# Reading a minibinder interface on a PPOX class F420-dependent oxidoreductase

A phenylalanine on one of the target's loops lay at the heart of this site, ringed by side chains from two helices and a loop of the binder. The target was a PPOX class F420-dependent oxidoreductase from Actinomycetota, possibly a single domain of it, and the binder was a 94-residue minibinder. Every structure and every verdict on binding here came from computation, not measurement.

Target sequence: MAISDDARTLLEQPLFASLATIGPDGHPQVTVVWLHVEGDHVVFNTAEGRAKHRNMAADPRVTILLLDPANGYRYAELRGTVAMTTEGGDAGIDALAQKYLGTDYPFQRDGEVRVQCLMSIDSEHWMG

Starting binder sequence: SAAKRREERVIRILREKLAELRRQIAAGAPEAELEESFRQRRILFIMQFAAVVGVLRDAPPPGFRITPEIVALGGPEFRALYAEFQRLSREYGR

Predicted complex (target, then binder):
Amino acid sequence: MAISDDARTLLEQPLFASLATIGPDGHPQVTVVWLHVEGDHVVFNTAEGRAKHRNMAADPRVTILLLDPANGYRYAELRGTVAMTTEGGDAGIDALAQKYLGTDYPFQRDGEVRVQCLMSIDSEHWMG
Amino acid sequence: SAAKRREERVIRILREKLAELRRQIAAGAPEAELEESFRQRRILFIMQFAAVVGVLRDAPPPGFRITPEIVALGGPEFRALYAEFQRLSREYGR
Repeated sequence: MAISDDARTLLEQPLFASLATIGPDGHPQVTVVWLHVEGDHVVFNTAEGRAKHRNMAADPRVTILLLDPANGYRYAELRGTVAMTTEGGDAGIDALAQKYLGTDYPFQRDGEVRVQCLMSIDSEHWMG
Repeated sequence: SAAKRREERVIRILREKLAELRRQIAAGAPEAELEESFRQRRILFIMQFAAVVGVLRDAPPPGFRITPEIVALGGPEFRALYAEFQRLSREYGR
């Protein structure tokens, strides 16, 4: 589905968003990610071998919580599915680093494989 | 080493970004621009200190804080950059 104007406004900011993934026993794991928008996809990046990477590989359903930094009672829950690729993974983390740090990503470890995560939105719910 | 080369790269980036911040301040940059500049640099320091202690993933772990013990693990040039950033943050209320 298309990303709403209100959600785009939050996603354009350098938010530290909460990403929920489904763990192997069904227990949710929540981590912080950097986000930006490409078309109607919410885009984030991780590395091979992280728990969230393994979780999304086994079950691509994810939930993202976007808190409005100006009003803690205003937030959106985005549910969807993620497609992952290593193609363009380094360019992807550099693009996020430009948004969040104003520079290309300087922390990549030797041998680390970056994974671009494209989330398609299935539902959007607002509180506040 | 690869870790040392990464640290040297981050130091060069931080030196340049602190010089840029000082120029923005001297030019009387708008409050919103200064706020963003301090925020970006704060995130960089947090991530580099997390990398120094080996806990950096996609983000520092929850509850990560830069303690005096962690600062002491940084090299002298990195510590000096952090001290300068802290002085600017105090002086400009950020």

That phenylalanine was the target's F107. With L101 and P106, it formed a nonpolar surface facing the binder's helices 1 and 2. A binder loop reached the target's strand residue V32 and a basic cluster of R50, K52 and R114. Each candidate was built from the reference, meaning the best design so far, and compared with it. All swaps were made in the binder.

## Candidate 1: I43D

I43, on the binder's helix 2, rested against the target's F16 and L101. With aspartate there, the design ranked better and became the reference.

D43 only grazed those residues, while the binder's A59 gained a contact with the target's W34. The isoleucine was evidently dispensable. A shorter side chain may have let the nearby loop settle, though the contacts did not establish a cause.

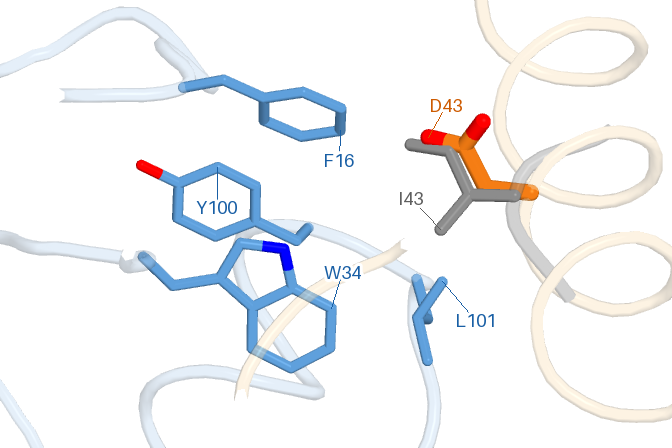
The I43D swap near the target's F16, W34, Y100 and L101, with the old side chain in gray, the new one in orange and target residues in blue. These views use one predicted model apiece and draw its polar contacts as dashes; some don't hold up in repeat predictions, and the text doesn't count them.

## Candidate 2: L44E and L56I

The binder's L44, on helix 2, touched the target's L101 and F107, and its loop residue L56 also leaned on F107. Swapping both brought a large predicted loss.

The complex could not be modelled reliably. A carboxylate on a nonpolar surface was the obvious suspect, but this pair alone could not assign blame.

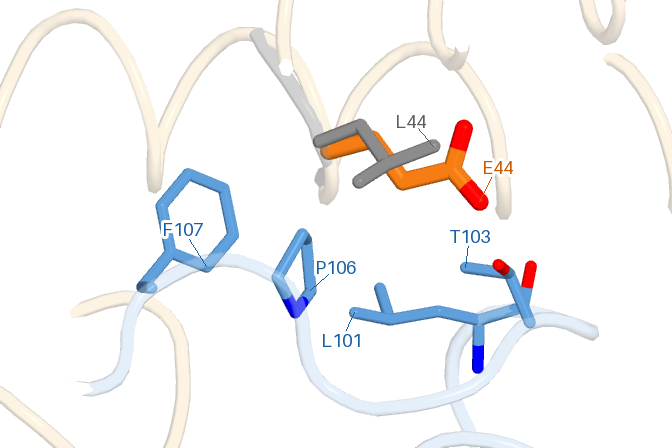
L44E, with the variant laid onto the earlier pose, beside the target's L101, T103, P106 and F107.

## Candidate 3: V10A and L56I

V10, on helix 1, met the target's P106 and F107, while L56 met F107 from the binder's loop. This candidate underperformed badly in silico.

A10 hardly reached F107, and I56 lay against the target's R109 instead. Small gains, including a hydrogen bond from the binder's K17 to the target's G102 backbone, did not compensate. Both swaps loosened the enclosure around F107, so either could have contributed.

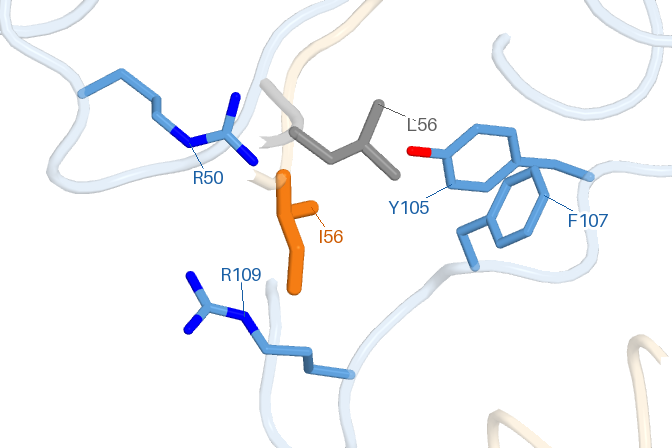
L56I among the target's R50, Y105, F107 and R109.

## Candidate 4: L44E

Here only L44, the binder's leucine against the target's L101 and F107, was changed. Predicted affinity fell steeply.

Again no dependable binding arrangement emerged, so L44E was enough to produce the kind of collapse seen in candidate 2. Burying glutamate probably meant stripping water from its charge with no partner to repay the cost.

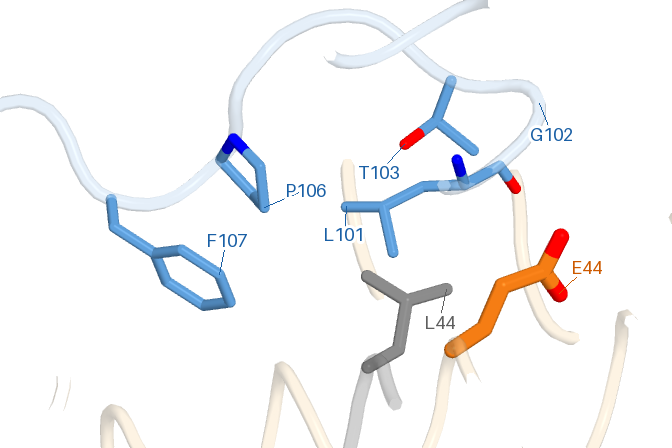
L44E beside the target's L101, G102, T103, P106 and F107.

## Candidate 5: R39L and L44T

R39, on helix 2, touched the target's P14 and, in the reference, hydrogen-bonded to the Y100 backbone. L44 covered the target's L101 and F107. The double swap ranked far worse.

The binder's placement became uncertain. Threonine is uncharged but smaller and more polar than leucine, so it may have covered the patch poorly. Leucine at 39 also could not donate a side-chain hydrogen bond, and the effects were inseparable.

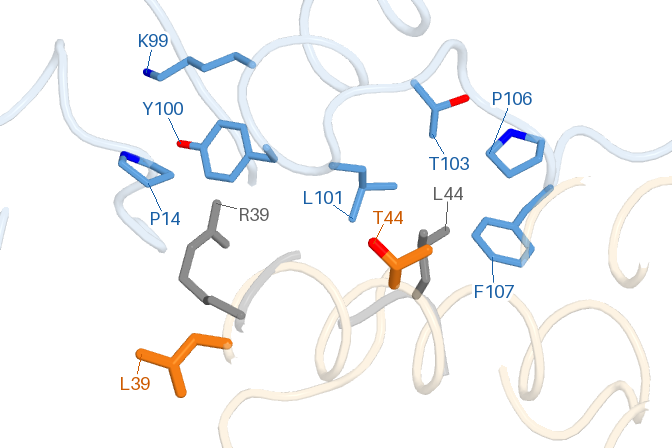
L44T and R39L, with the variant laid onto the earlier pose, near the target's P14, Y100, L101 and F107.

## Candidate 6: L56V and R57K

In the binder's loop, L56 contacted the target's F107 and R57 lay along its R50. These conservative swaps gave a predicted loss.

V56 moved to the target's R109, K57 only brushed R50 and Y105, and the binder's M47 lost touch with L101. Like isoleucine earlier, valine left F107, hinting that side chains branched near the backbone fit poorly here, although neither was tested alone.

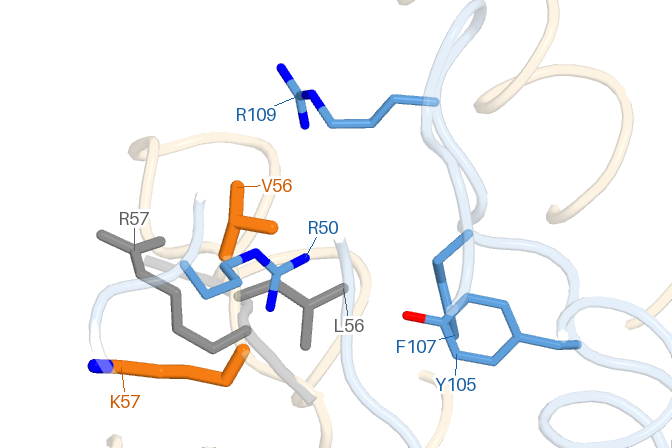
L56V and R57K with the target's R50, Y105, F107 and R109.

## Candidate 7: R39K and L44I

R39 reached the target's P14 and Y100 backbone, and L44 sat on L101 and F107. With lysine and isoleucine in their places, the ranking was essentially unchanged, and the reference stayed.

K39 gave up the arginine's contacts and just skimmed the target's F16, while I44 kept L101 but not F107. R39's hydrogen bond thus looked expendable, shifting suspicion in candidate 5 toward threonine. Position 44 seemed to need nonpolar bulk more than leucine's exact shape.

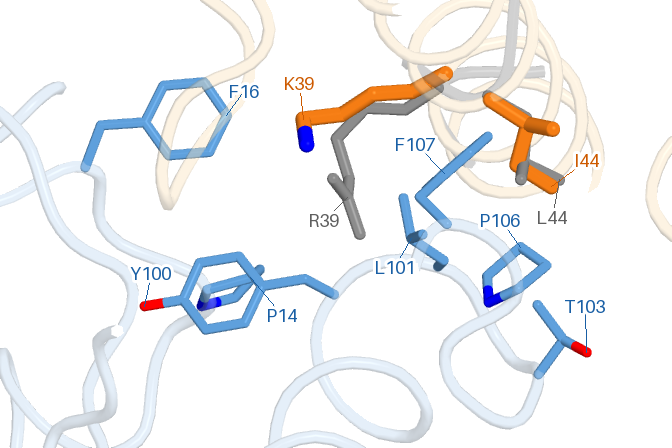
L44I and R39K near the target's P14, F16, Y100, L101 and F107.

## Candidate 8: Q40I

Q40, on helix 2, bordered the target's L101. Isoleucine left predicted affinity about level and was not kept.

I40 still touched L101, and the binder's K17 picked up the target's T103. Since polar and nonpolar side chains served equally, this position probably lay at the patch's rim, where extra hydrophobicity earns little.

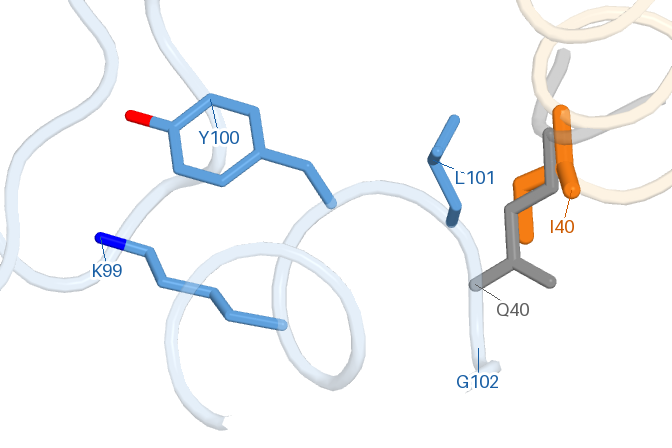
Q40I beside the target's K99, Y100, L101 and G102.

## Candidate 9: K17E

K17, on helix 1, donated a hydrogen bond to the target's L101 backbone. Reversing its charge caused a large predicted loss.

The model no longer placed the binder with confidence. Lysine suits a backbone carbonyl, especially near the end of a helix, where such oxygens are often exposed. Glutamate offers no donor and would likely be repelled.

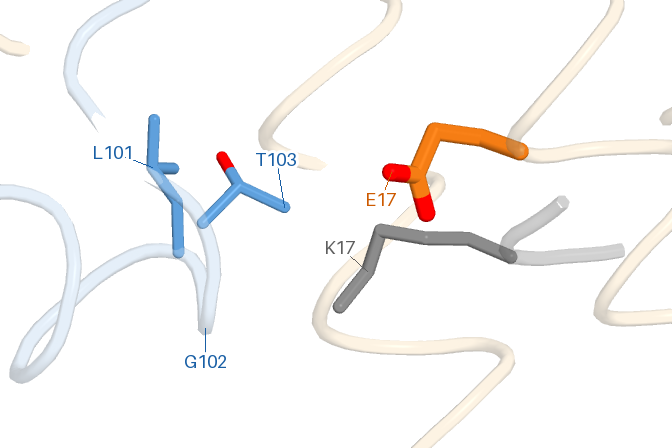
K17E next to the target's L101, G102 and T103.

## Candidate 10: R6E and I13R

On helix 1, R6 lay against the target's F107, and I13 against T103 and P106. In silico, the pair underperformed the reference by a wide margin.

No trustworthy complex was obtained. Glutamate may have lacked arginine's reach over the aromatic ring, or arginine at 13 may have brought bulk and charge into a snug contact. Neither swap was isolated.

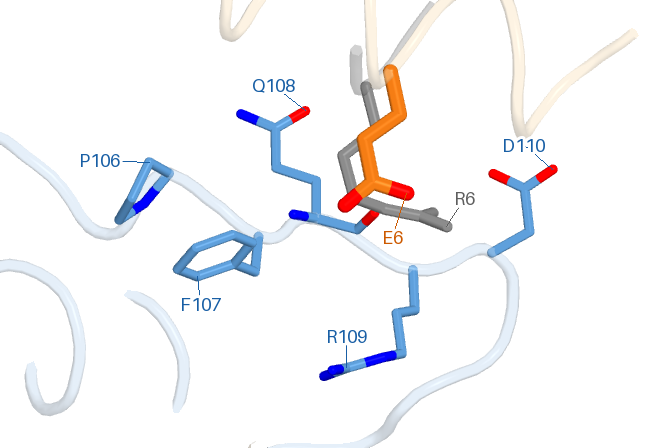
R6E near the target's P106, F107, Q108, R109 and D110.

## Candidate 11: Q40I and M47F

Q40 touched the target's L101, while M47, also on helix 2, spanned W34, L101 and F107. Together the swaps ranked far worse.

Both new side chains kept those partners, but the surroundings shifted. The binder's K17 traded the target's L101 backbone for that of G102, A59 lost V33, and R57 approached the like-charged R109. Because Q40I alone had been neutral, M47F was the likely cause. A rigid ring may have pushed the binder out of register where flexible methionine had adapted.

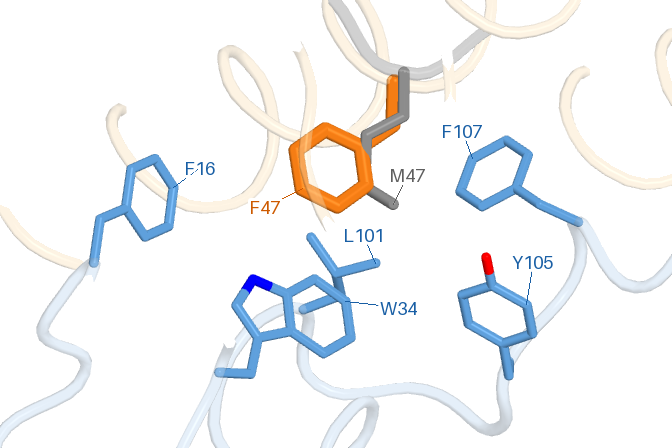
M47F among the target's F16, W34, L101, Y105 and F107.

## Candidate 12: R41I and R57E

R41, on helix 2, had no persistent target contact, and the loop's R57 lay against the target's R50. Predicted affinity rose, and both swaps entered the reference.

I41 likewise stayed clear of the target. E57 kept the R50 contact, added a backbone hydrogen bond to it and formed a salt bridge with the target's K52. Replacing a positive charge with a negative one beside a basic cluster plausibly explained the gain, though an indirect contribution from R41I could not be excluded.

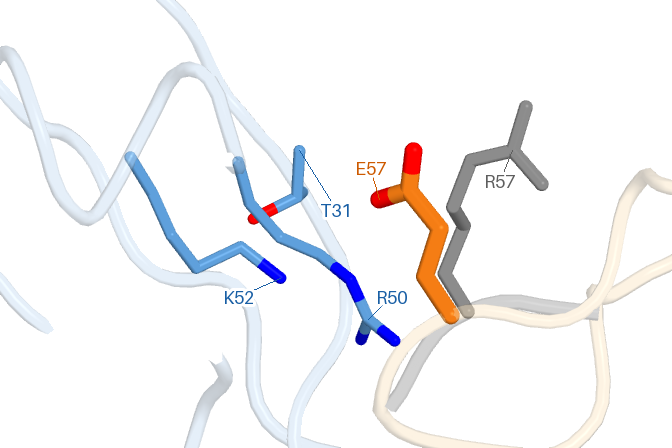
R57E with the target's T31, R50 and K52.

## Candidate 13: K17A and E57L

K17 now bonded to the target's L101 backbone and touched T103, while E57 engaged R50 and K52. The result was a large predicted loss.

A17 made no lasting contact. L57 left the basic cluster and formed a backbone hydrogen bond with the target's Y105, and the binder's L56 slid from F107 to R109. Polar anchors had vanished in separate regions, and their shares of the loss were unknown.

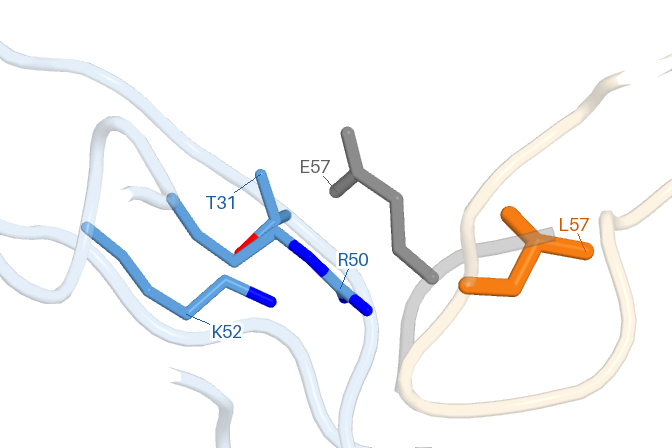
E57L beside the target's T31, R50 and K52.

## Candidate 14: P60L

The binder's loop residue P60 nestled against the target's F16 and W34. The leucine version ranked worse.

L60 had no consistent target contact despite its greater size. Proline stacks well on aromatic rings and restricts the backbone, so it probably both supplied the contact and held the loop in position.

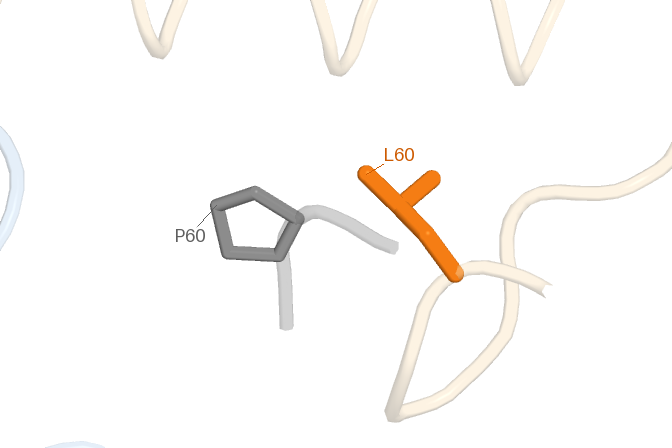
P60L, with the old binder laid onto the new pose and no target residue close enough to draw.

## Candidate 15: A59V

A59, in the binder's loop, lay on the target's strand residues V32, V33 and W34. Valine produced neither a clear predicted gain nor a loss, and was not carried forward.

V59 kept the same partners. The binder's M47 and D58 gained contacts with the target's Y105, but D58 lost T46 and E57 lost its backbone bond to R50. The loop apparently made room by trading interactions.

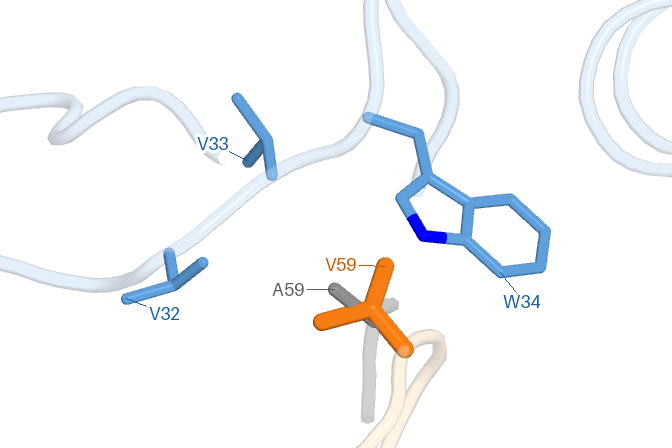
A59V against the target's V32, V33 and W34.

## Candidate 16: E57S and A59K

E57 engaged the target's R50 and K52, and A59 rested on V32, V33 and W34. With serine and lysine there, predicted affinity fell sharply.

S57 scarcely touched the target's Y105. K59 retained the strand contacts but put its charge near K52. The binder's D58 lost its hydrogen bond to T46 and neared the target's acidic E112, while L56 left F107. Both swaps made the loop less complementary to the basic cluster, which probably displaced it.

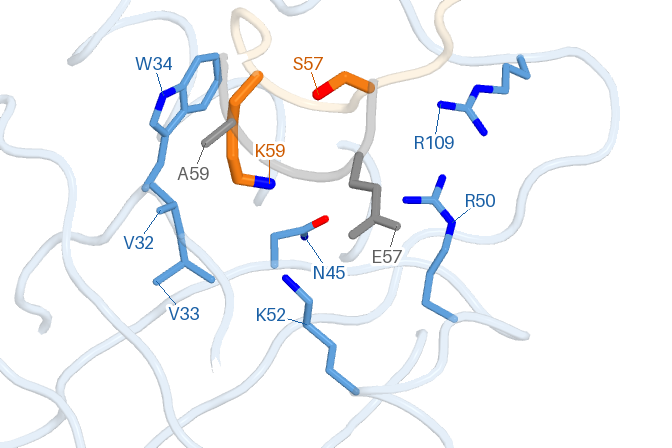
A59K and E57S near the target's V32, V33, W34, R50 and K52.

## What this target wants from a binder

The best design was candidate 12, carrying R41I, I43D and R57E. It ranked far better than the start and had a confidently predicted interface.

Final binder sequence: SAAKRREERVIRILREKLAELRRQIAAGAPEAELEESFRQIRDLFIMQFAAVVGVLEDAPPPGFRITPEIVALGGPEFRALYAEFQRLSREYGR

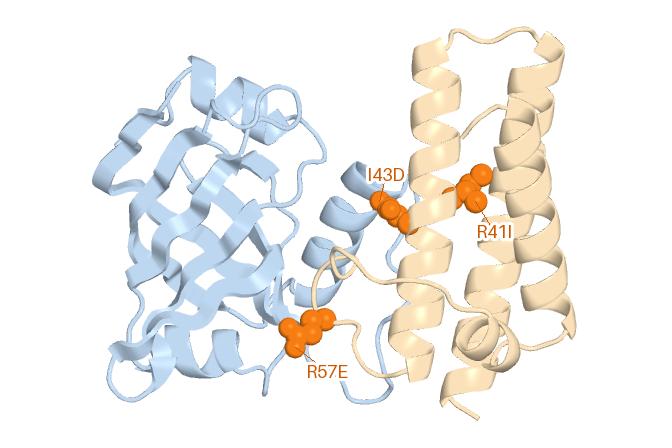
The final complex, with the target in pale blue, the binder in pale orange and side chains that differ from the start as orange spheres.

The predictions favored a close nonpolar fit around the target's L101, P106 and F107, with leucine or isoleucine at binder position 44 and flexible methionine at 47. Keeping R6, V10, I13 and L56 was also favored, although these were changed only in pairs. At the edge, the models preferred lysine at 17 to meet the target's backbone and aspartate over isoleucine at 43, while 39 and 40 allowed some latitude.

In the binder's loop, the favored design presented acidic E57 and D58 to the basic cluster. D58 was never varied, but formed salt bridges with the target's R50, K52 and R114. A small nonpolar residue suited 59, and proline at 60 met the target's F16 and W34.

The predictions argued against charge, and probably polarity, at 44, an acid at 17, a rigid ring at 47, positive charge near the target's K52, and loop swaps that drew the binder off F107 or W34.